A methionine midway along the target's N-terminal helix sat at the centre of this site, within a greasy surface rich in other methionines and leucines. The target was nucleoid-associated protein GXZ79_01485, from the Terrabacteria group, and the binder was a helical miniprotein of 84 residues. All structures and outcomes here are computer predictions, with binding judged from a modelled interface and never measured.

Target sequence: MNPGMLNKLKKMQKEMMEAQEAIEQKEYFGKASGVTIIMQGTRQVIDVKINPEMLEEVEMLQDAILLATNDALKQIEKESEETMKQFSGGLGGFGF

Starting binder: SGEERAAAAEELGREITPVVLNYIQILMNILNLPEDDKADIHSRLEAELEAAVGDPERQVEIFEEFIAEVDRVGKRVARERAAQ

Structure prediction before any mutation:
């Protein structure tokens, strides 16, 4: 293998790092009933929005929070899988 | 000379190792693999890359094998999370 291959690997690594950063900065809105959970791709929750009508029954609110949270996580997982497809071909999948 | 080519191959392999390790680590982080899975994959990848340090072409094969393994583990984890 020649030194040009190492440079290609380094370029692939840089592009992967940029893709990771892009995912981590995106906001994902998980929703269920009157609850919205806003999450970044790091899976950090950065905001919670609750329609006041949900405050009337705590069990329904608890269920909505669970569903909205998992909805946001599923969106992140889907984007991560899409990114994995982009980079899963190694040197061949990268157009080499 | 054969000795000069072997030294150059080993030097190249030492440069490839951290690049491949970092790439696989980023990929595992993007997929949010469990820490035990990430540690296991990292440990095995590191050992295989070091064992192949004199053979950069083998290191590239190892890299591609581990991309495929990360993909398989990622799909298993995704199915397990969806079933919960």
């Amino acid at each position: 293998m020649n030194p040009g291959m190492l440079n290609k690997l380094k370029k692939m690594q840089k592009e992967m790092m940029e893709a990771q950063e892009a995912i981590e900065q995106k906001e994902y809105f998980g929703k269920a009933s009157g609850v919205t959970i806003i999450m970044q791709g790091t899976r950090q929750v950065i905001d919670v929005k609750i329609n006041p009508e949900m405050l009337e029954e705590v069990e329904m609110l608890q269920d909505a929070i669970l569903l909205a949270t998992n909805d946001a996580l599923k969106q992140i997982e889907k984007e991560s899988e899409e990114t994995m497809k982009q980079f899963s071909g190694g040197l061949g999948g990268f157009g080499f | 000379s054969g000795e000069e080519r072997a030294a150059a191959a080993e030097e190249l392999g030492r440069e490839i190792t951290p690049v491949v390790l970092n790439y696989i680590q980023i990929l595992m982080n993007i997929l949010n693999l469990p820490e035990d899975d990430k540690a296991d994959i990292h440990s095995r990848l590191e050992a295989e890359l070091e064992a192949a340090v004199g053979d950069p072409e083998r290191q590239v094969e190892i890299f591609e094998e581990f991309i495929a393994e990360v993909d398989r583990v990622g799909k298993r984890v995704a199915r397990e999370r969806a079933a919960q």

That methionine, target M16, met Y23, I26 and L27 of the binder's first helix, which ran from target M1 and L6 at one end to S80 and M84 at the other. The binder's third helix lay alongside, reaching target M1, L9, M12, M84 and S88. Each design was made from the incumbent, the best binder up to that point, and compared with it.

## Design 1: L12→K

With L12→K in the binder's first helix, the modelled interface deteriorated. The leucine had rested against target M1 and L6, whereas the lysine only grazed M1, N2 and P3. Binder I16 also lost target L9. A charged side chain was probably a poor cover for this hydrophobic patch, and the starting binder remained the incumbent.

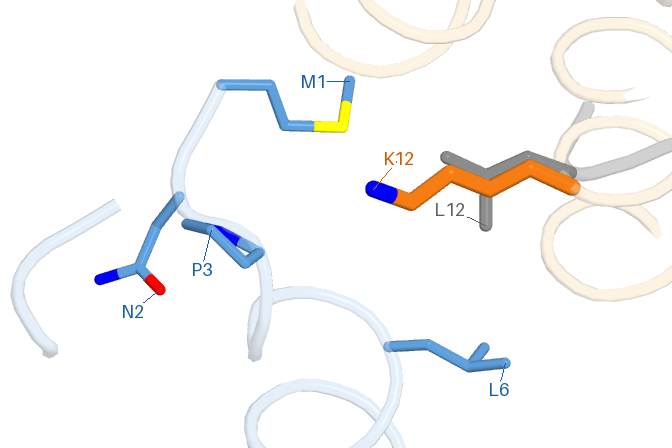
L12→K beside target M1, N2, P3 and L6, with the old side chain gray, the new one orange and target residues blue. In every panel, a dashed line is a polar contact in that particular model; only those that persist from model to model count as bonds in the text.

## Design 2: E15→I and P18→Q

The first-helix pair E15→I and P18→Q scored below the incumbent. Isoleucine kept the glutamate's contact with target L6 and added L9, while glutamine, like the proline, hardly reached target Q13. The binder shifted, however, and its I16, V19 and N22 lost target L9, K10 and Q13, respectively. The rearrangement may have cost more than the added hydrophobic contact returned.

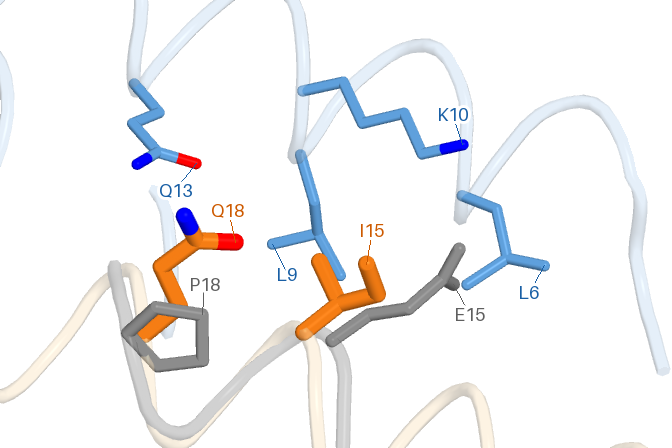
E15→I and P18→Q near target L6, L9, K10 and Q13, with the old binder superimposed on the new pose.

## Design 3: E15→Y and N22→Y

Two tyrosines, E15→Y and N22→Y, made the design far less likely to bind, by the model. The original first-helix residues had lain against target L6 and Q13, respectively. The mutant could not be placed reliably, so there were no new contacts to interpret. Crowding by either ring is plausible but remains a guess.

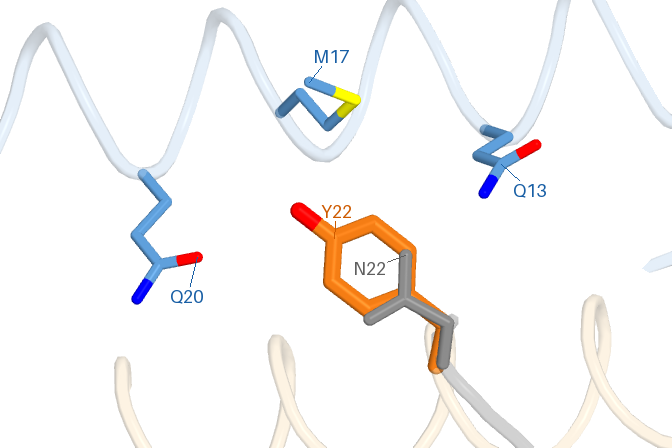
N22→Y with target Q13, M17 and Q20.

## Design 4: I16→M and Y23→R

Combining I16→M with Y23→R in the first helix was predicted to be very harmful. The isoleucine had touched target M1 and L9, and the tyrosine had covered target M12, Q13 and M16 while hydrogen bonding to the F87 backbone. No trustworthy arrangement emerged for the mutant. I suspect the cost of burying arginine among methionines, although the two mutations were not separated.

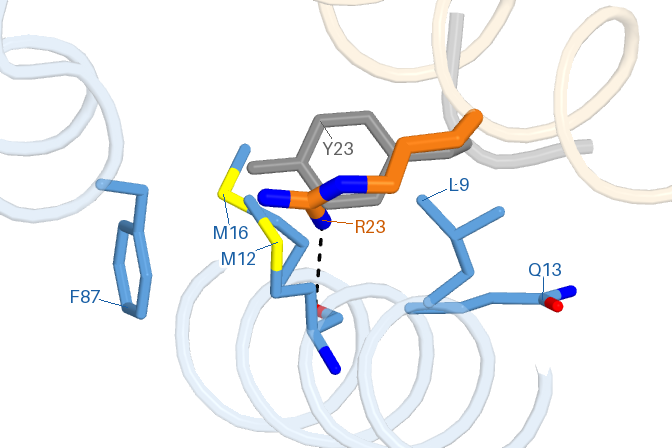
Y23→R with target L9, M12, Q13, M16 and F87.

## Design 5: V60→W and F63→R

In the third helix, V60→W and F63→R left the modelled interaction about as strong as before. Tryptophan reached target M5 and L9, where valine had met M1. Arginine gave up the phenylalanine's packing against target L9 and M12, merely brushing L9. One ring may have compensated for the loss of the other. The pair was not kept.

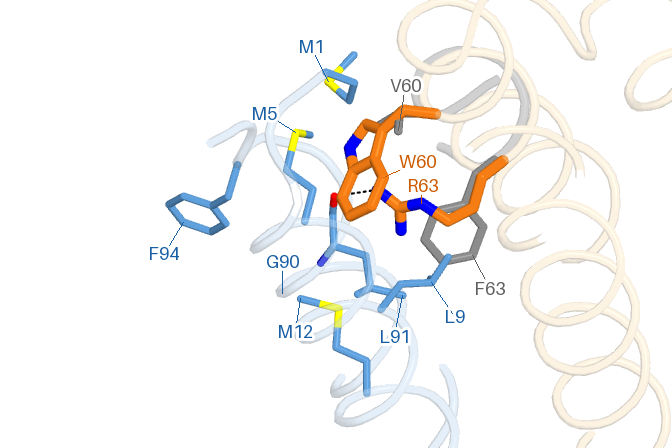
V60→W and F63→R among target M1, M5, L9, M12 and L91.

## Design 6: P56→I

The modelled interaction got weaker with P56→I, near the start of the third helix. Both side chains contacted target M1, so the local picture did not explain the result. Farther away, binder I16, V19 and I26 lost target L9, Q13 and Q20, respectively, though other contacts formed. Proline often suits the first turn of a helix and may have helped set the binder's geometry.

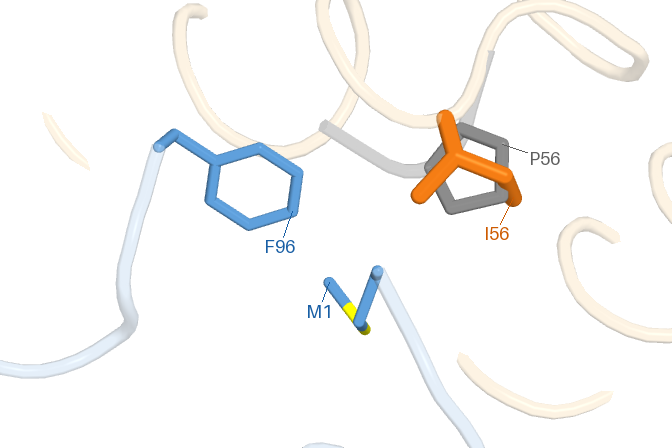
P56→I beside target M1 and F96.

## Design 7: I67→K

The third-helix mutation I67→K was predicted to be harmless, but offered no advantage and was dropped. Isoleucine had leaned on target S88, while lysine skimmed the stretch from F87 to L91. This glycine-containing edge of the site was probably open enough for the charge to stay in water.

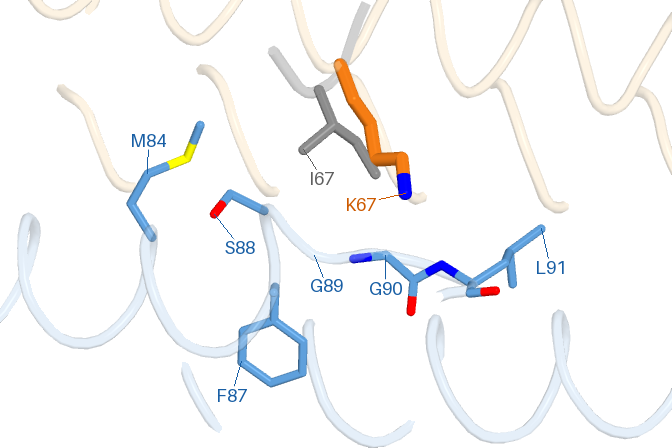
I67→K alongside target M84 and F87 through L91.

## Design 8: N29→Y

With N29→Y, late in the first helix, the modelled interface improved. Asparagine had scarcely reached target Q20. Tyrosine lay against both Q20 and E24 and hydrogen bonded to E24, while binder I30 gained target I23 and binder E64 gained G90. A long ring with a polar tip seemed to suit this polar rim, at least in this background. The design became the incumbent.

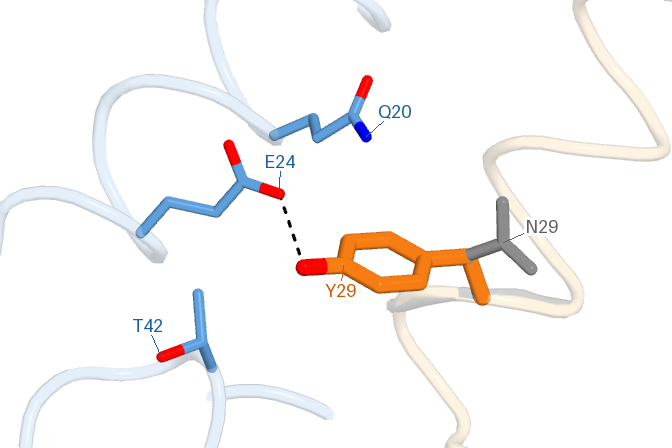
N29→Y with target Q20, E24 and T42.

## Design 9: I26→A and D71→A

Trimming two side chains, I26→A and D71→A, gave a design that scored level with the new incumbent. In the first helix, alanine kept target M16 but let go of M17 and Q20. Binder position 71, in the third helix, had no persistent contact in either design. The isoleucine's extra reach was apparently dispensable here, but neither mutation was carried forward.

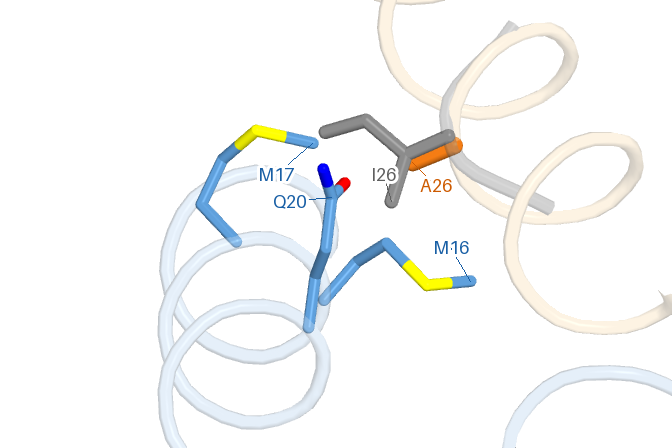
I26→A facing target M16, M17 and Q20.

## Design 10: V19→T and F63→Y

When V19→T and F63→Y each introduced a hydroxyl, the modelled interface deteriorated sharply. Valine had spanned target L9, K10 and Q13, and threonine retained only L9. The ring at binder position 63 left target L9 and M12 for G90 and L91. Added polarity around target L9 may have been costly. Design 5 had tolerated losing the phenylalanine, which casts suspicion on threonine, though that design also had a new tryptophan nearby.

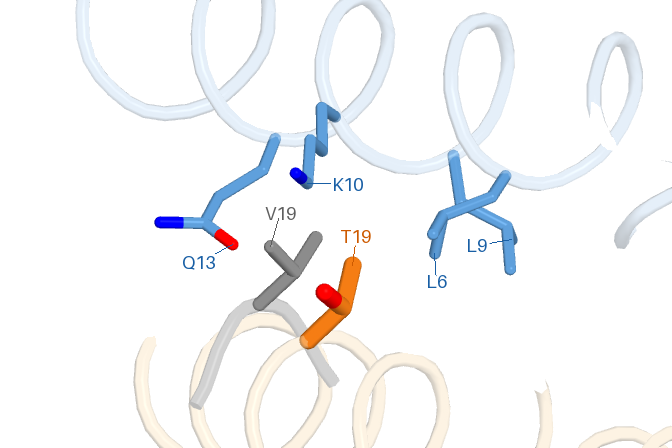
V19→T with target L6, L9, K10 and Q13.

## Design 11: I26→K

On its own, I26→K scored far below the incumbent. Lysine held target M16 but not M17 or Q20, and binder Y29 came away from target E24, losing its hydrogen bond. A new salt bridge from binder R81 to target E77 did not make up for this. Since alanine had shed the same direct contacts with little effect, the likelier trouble was a long, charged side chain beside the target's methionines.

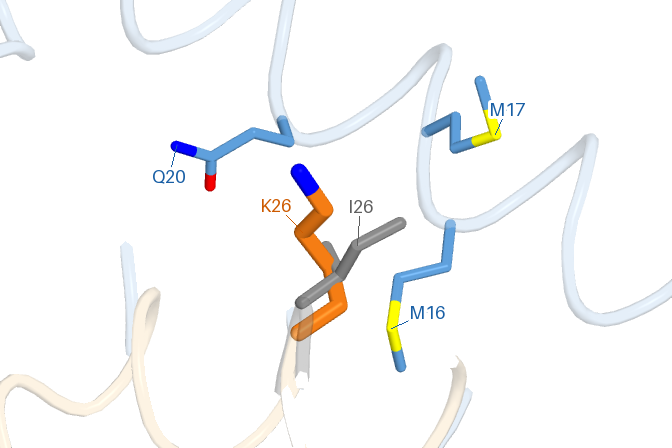
I26→K next to target M16, M17 and Q20.

## Design 12: Y29→H

Changing the ring with Y29→H weakened the modelled interaction. Histidine still touched target Q20 and hydrogen bonded to E24, but lacked the tyrosine's packing against E24. Binder I30 lost target I23, and binder E64 lost G90 and L91. The hydrogen bond alone was apparently not enough to reproduce what tyrosine had done.

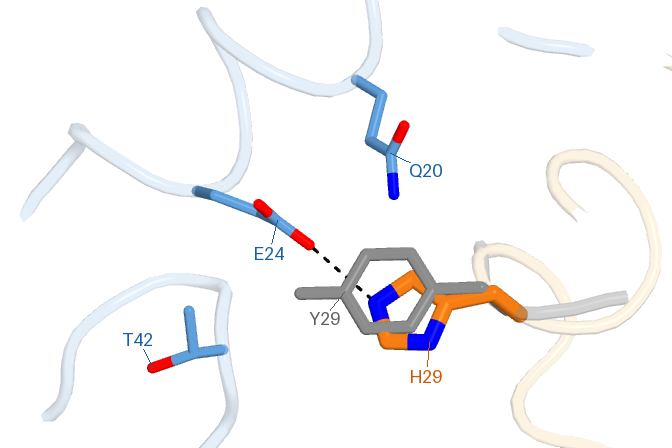
Y29→H near target Q20, E24 and T42.

## Design 13: N22→A and L27→I

Together, N22→A and L27→I in the first helix made binding much less likely, by the model. Alanine stayed against target Q13 but could not make the asparagine's hydrogen bond. Isoleucine met target M16 and M84 just as leucine had, yet binder Y23 lost its packing with target F87. The missing bond, the branching of isoleucine close to the backbone, or both could have been responsible.

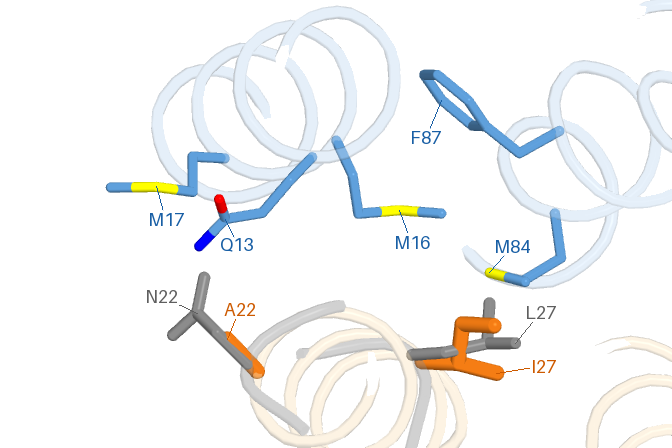
L27→I and N22→A with target Q13, M16, M17, M84 and F87.

## Design 14: Y23→M and D37→E

The modelled interaction got much stronger with Y23→M and D37→E. Methionine gave up the tyrosine's packing and hydrogen bond with target F87, kept M12 and M16, and added L9 and Q13. Binder L27 took over the F87 contact. A flexible, nonpolar chain plausibly fitted this methionine-lined surface better than a rigid ring. Binder position 37, in the second helix, made no lasting target contact before or after, so methionine was the likelier cause, though it was not tested alone. Both mutations entered the incumbent.

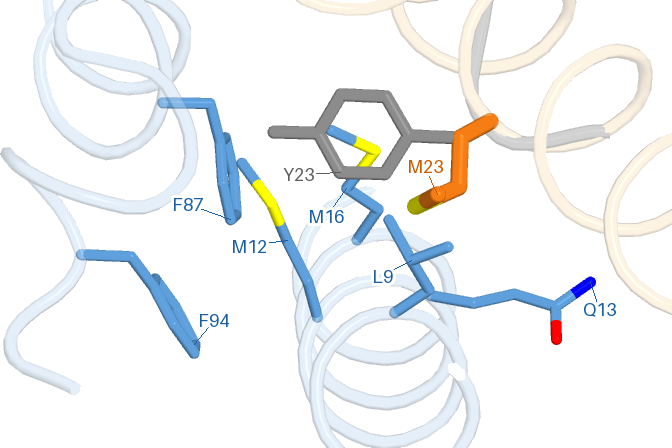
Y23→M among target L9, M12, Q13, M16, F87 and F94.

## Design 15: L31→Y and V70→Y

The design carrying L31→Y and V70→Y scored far below this incumbent. At the end of the first helix, tyrosine met target E81 in place of the leucine's partner M84, and binder I30 lost its backbone hydrogen bond to target S80. In the third helix, valine had brushed target M84, while its replacement found no stable partner. The space around M84 may have been too tight for one or both rings.

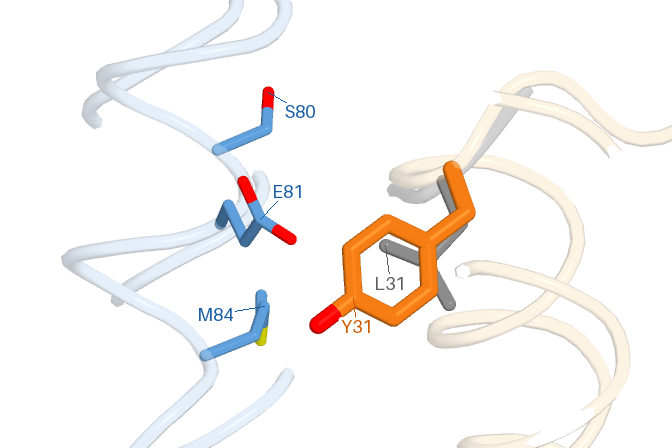
L31→Y beside target S80, E81 and M84.

## Design 16: L12→F and I26→T

Pairing L12→F with I26→T was predicted to be neutral, and the incumbent stayed. Phenylalanine covered target M1 and L6 as leucine had, consistent with a preference for hydrophobic side chains there. Threonine kept target M16 and exchanged M17 for Q20. As with alanine, a small uncharged residue seemed acceptable at binder position 26.

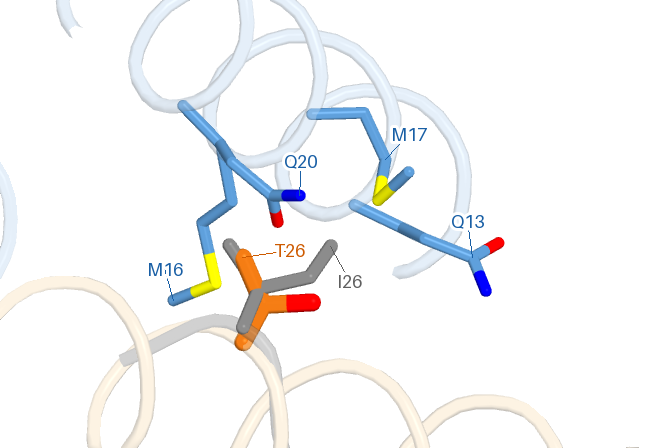
I26→T with target Q13, M16, M17 and Q20.

## Design 17: E57→G and V60→S

After E57→G and V60→S in the third helix, the design was about as likely to bind as before, by the model. Glycine lost the glutamate's packing and hydrogen bond with target M1, and serine only grazed M5, which valine had pressed against. Binder V20 picked up target L9. These third-helix contacts appeared to contribute little, and the incumbent was retained.

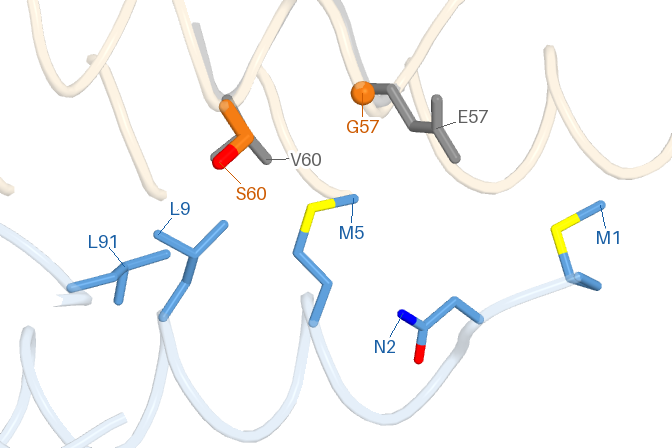
V60→S and E57→G near target M1, N2, M5, L9 and L91.

## Design 18: Y29→N

The reversion Y29→N scored about the same as the incumbent. Asparagine lost the packing and hydrogen bond with target E24 and hardly reached Q20, while binder I30 lost target I23. This undid local gains from design 8, so the contacts did not explain the outcome. Perhaps the rim mattered less once binder M23 was in place. Tyrosine stayed.

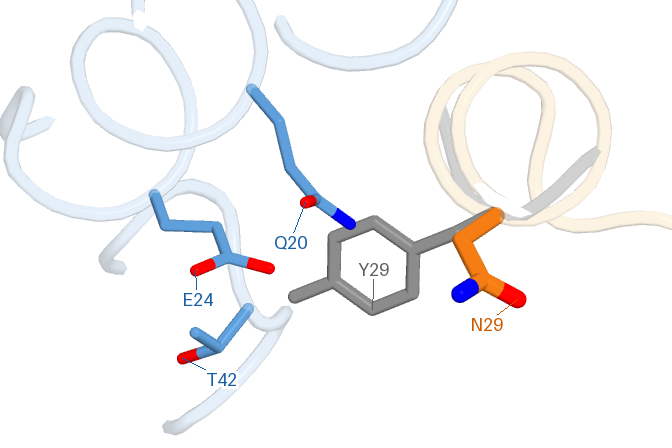
Y29→N with target Q20, E24 and T42.

## Design 19: E57→Q

Removing a third-helix charge with E57→Q left the modelled interaction essentially unchanged. Glutamine still lay against target M1 but no longer hydrogen bonded to its backbone. As in design 17, that bond seemed expendable, perhaps because water competes well at an exposed chain end. The mutation was not adopted.

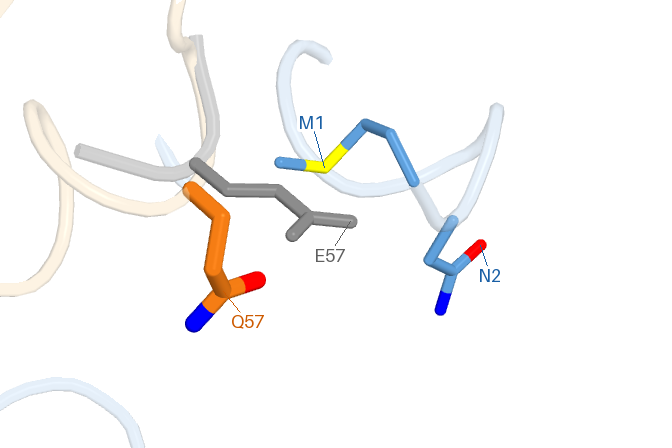
E57→Q beside target M1 and N2.

## What this target wants from a binder

The best binder overall was design 14, which carried Y23→M, N29→Y and D37→E. It scored far above the starting binder, and its interface was predicted with confidence.

Final binder: SGEERAAAAEELGREITPVVLNMIQILMYILNLPEDEKADIHSRLEAELEAAVGDPERQVEIFEEFIAEVDRVGKRVARERAAQ

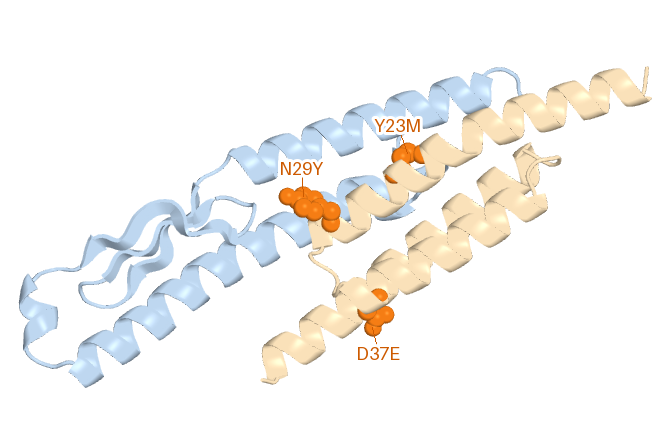
The final complex, with the target pale blue, the binder pale orange and side chains that differ from the start as orange spheres.

The predictions favored a hydrophobic stripe along the binder's first helix, formed by positions 12, 16, 19, 23, 27, 30 and 31 and supported by F63 from the third helix. At its centre they favored a flexible methionine at binder position 23, against target L9, M12 and M16. Binder position 12 accepted leucine or phenylalanine, and position 26 accepted isoleucine, alanine or threonine. Binder V19, N22, L27 and L31 looked worth preserving, although each was changed only alongside another mutation.

The edges were more forgiving in the model. Tyrosine at binder position 29, reaching target Q20 and E24, helped initially but was dispensable in the final background. Binder positions 57, 60 and 67 tolerated quite different side chains, while position 56 did better with proline than isoleucine. The predictions argued against lysine at binder positions 12 and 26 and, less certainly because the mutations came in pairs, against arginine at 23, added hydroxyls around target L9, and bulky rings beside target Q13 or M84.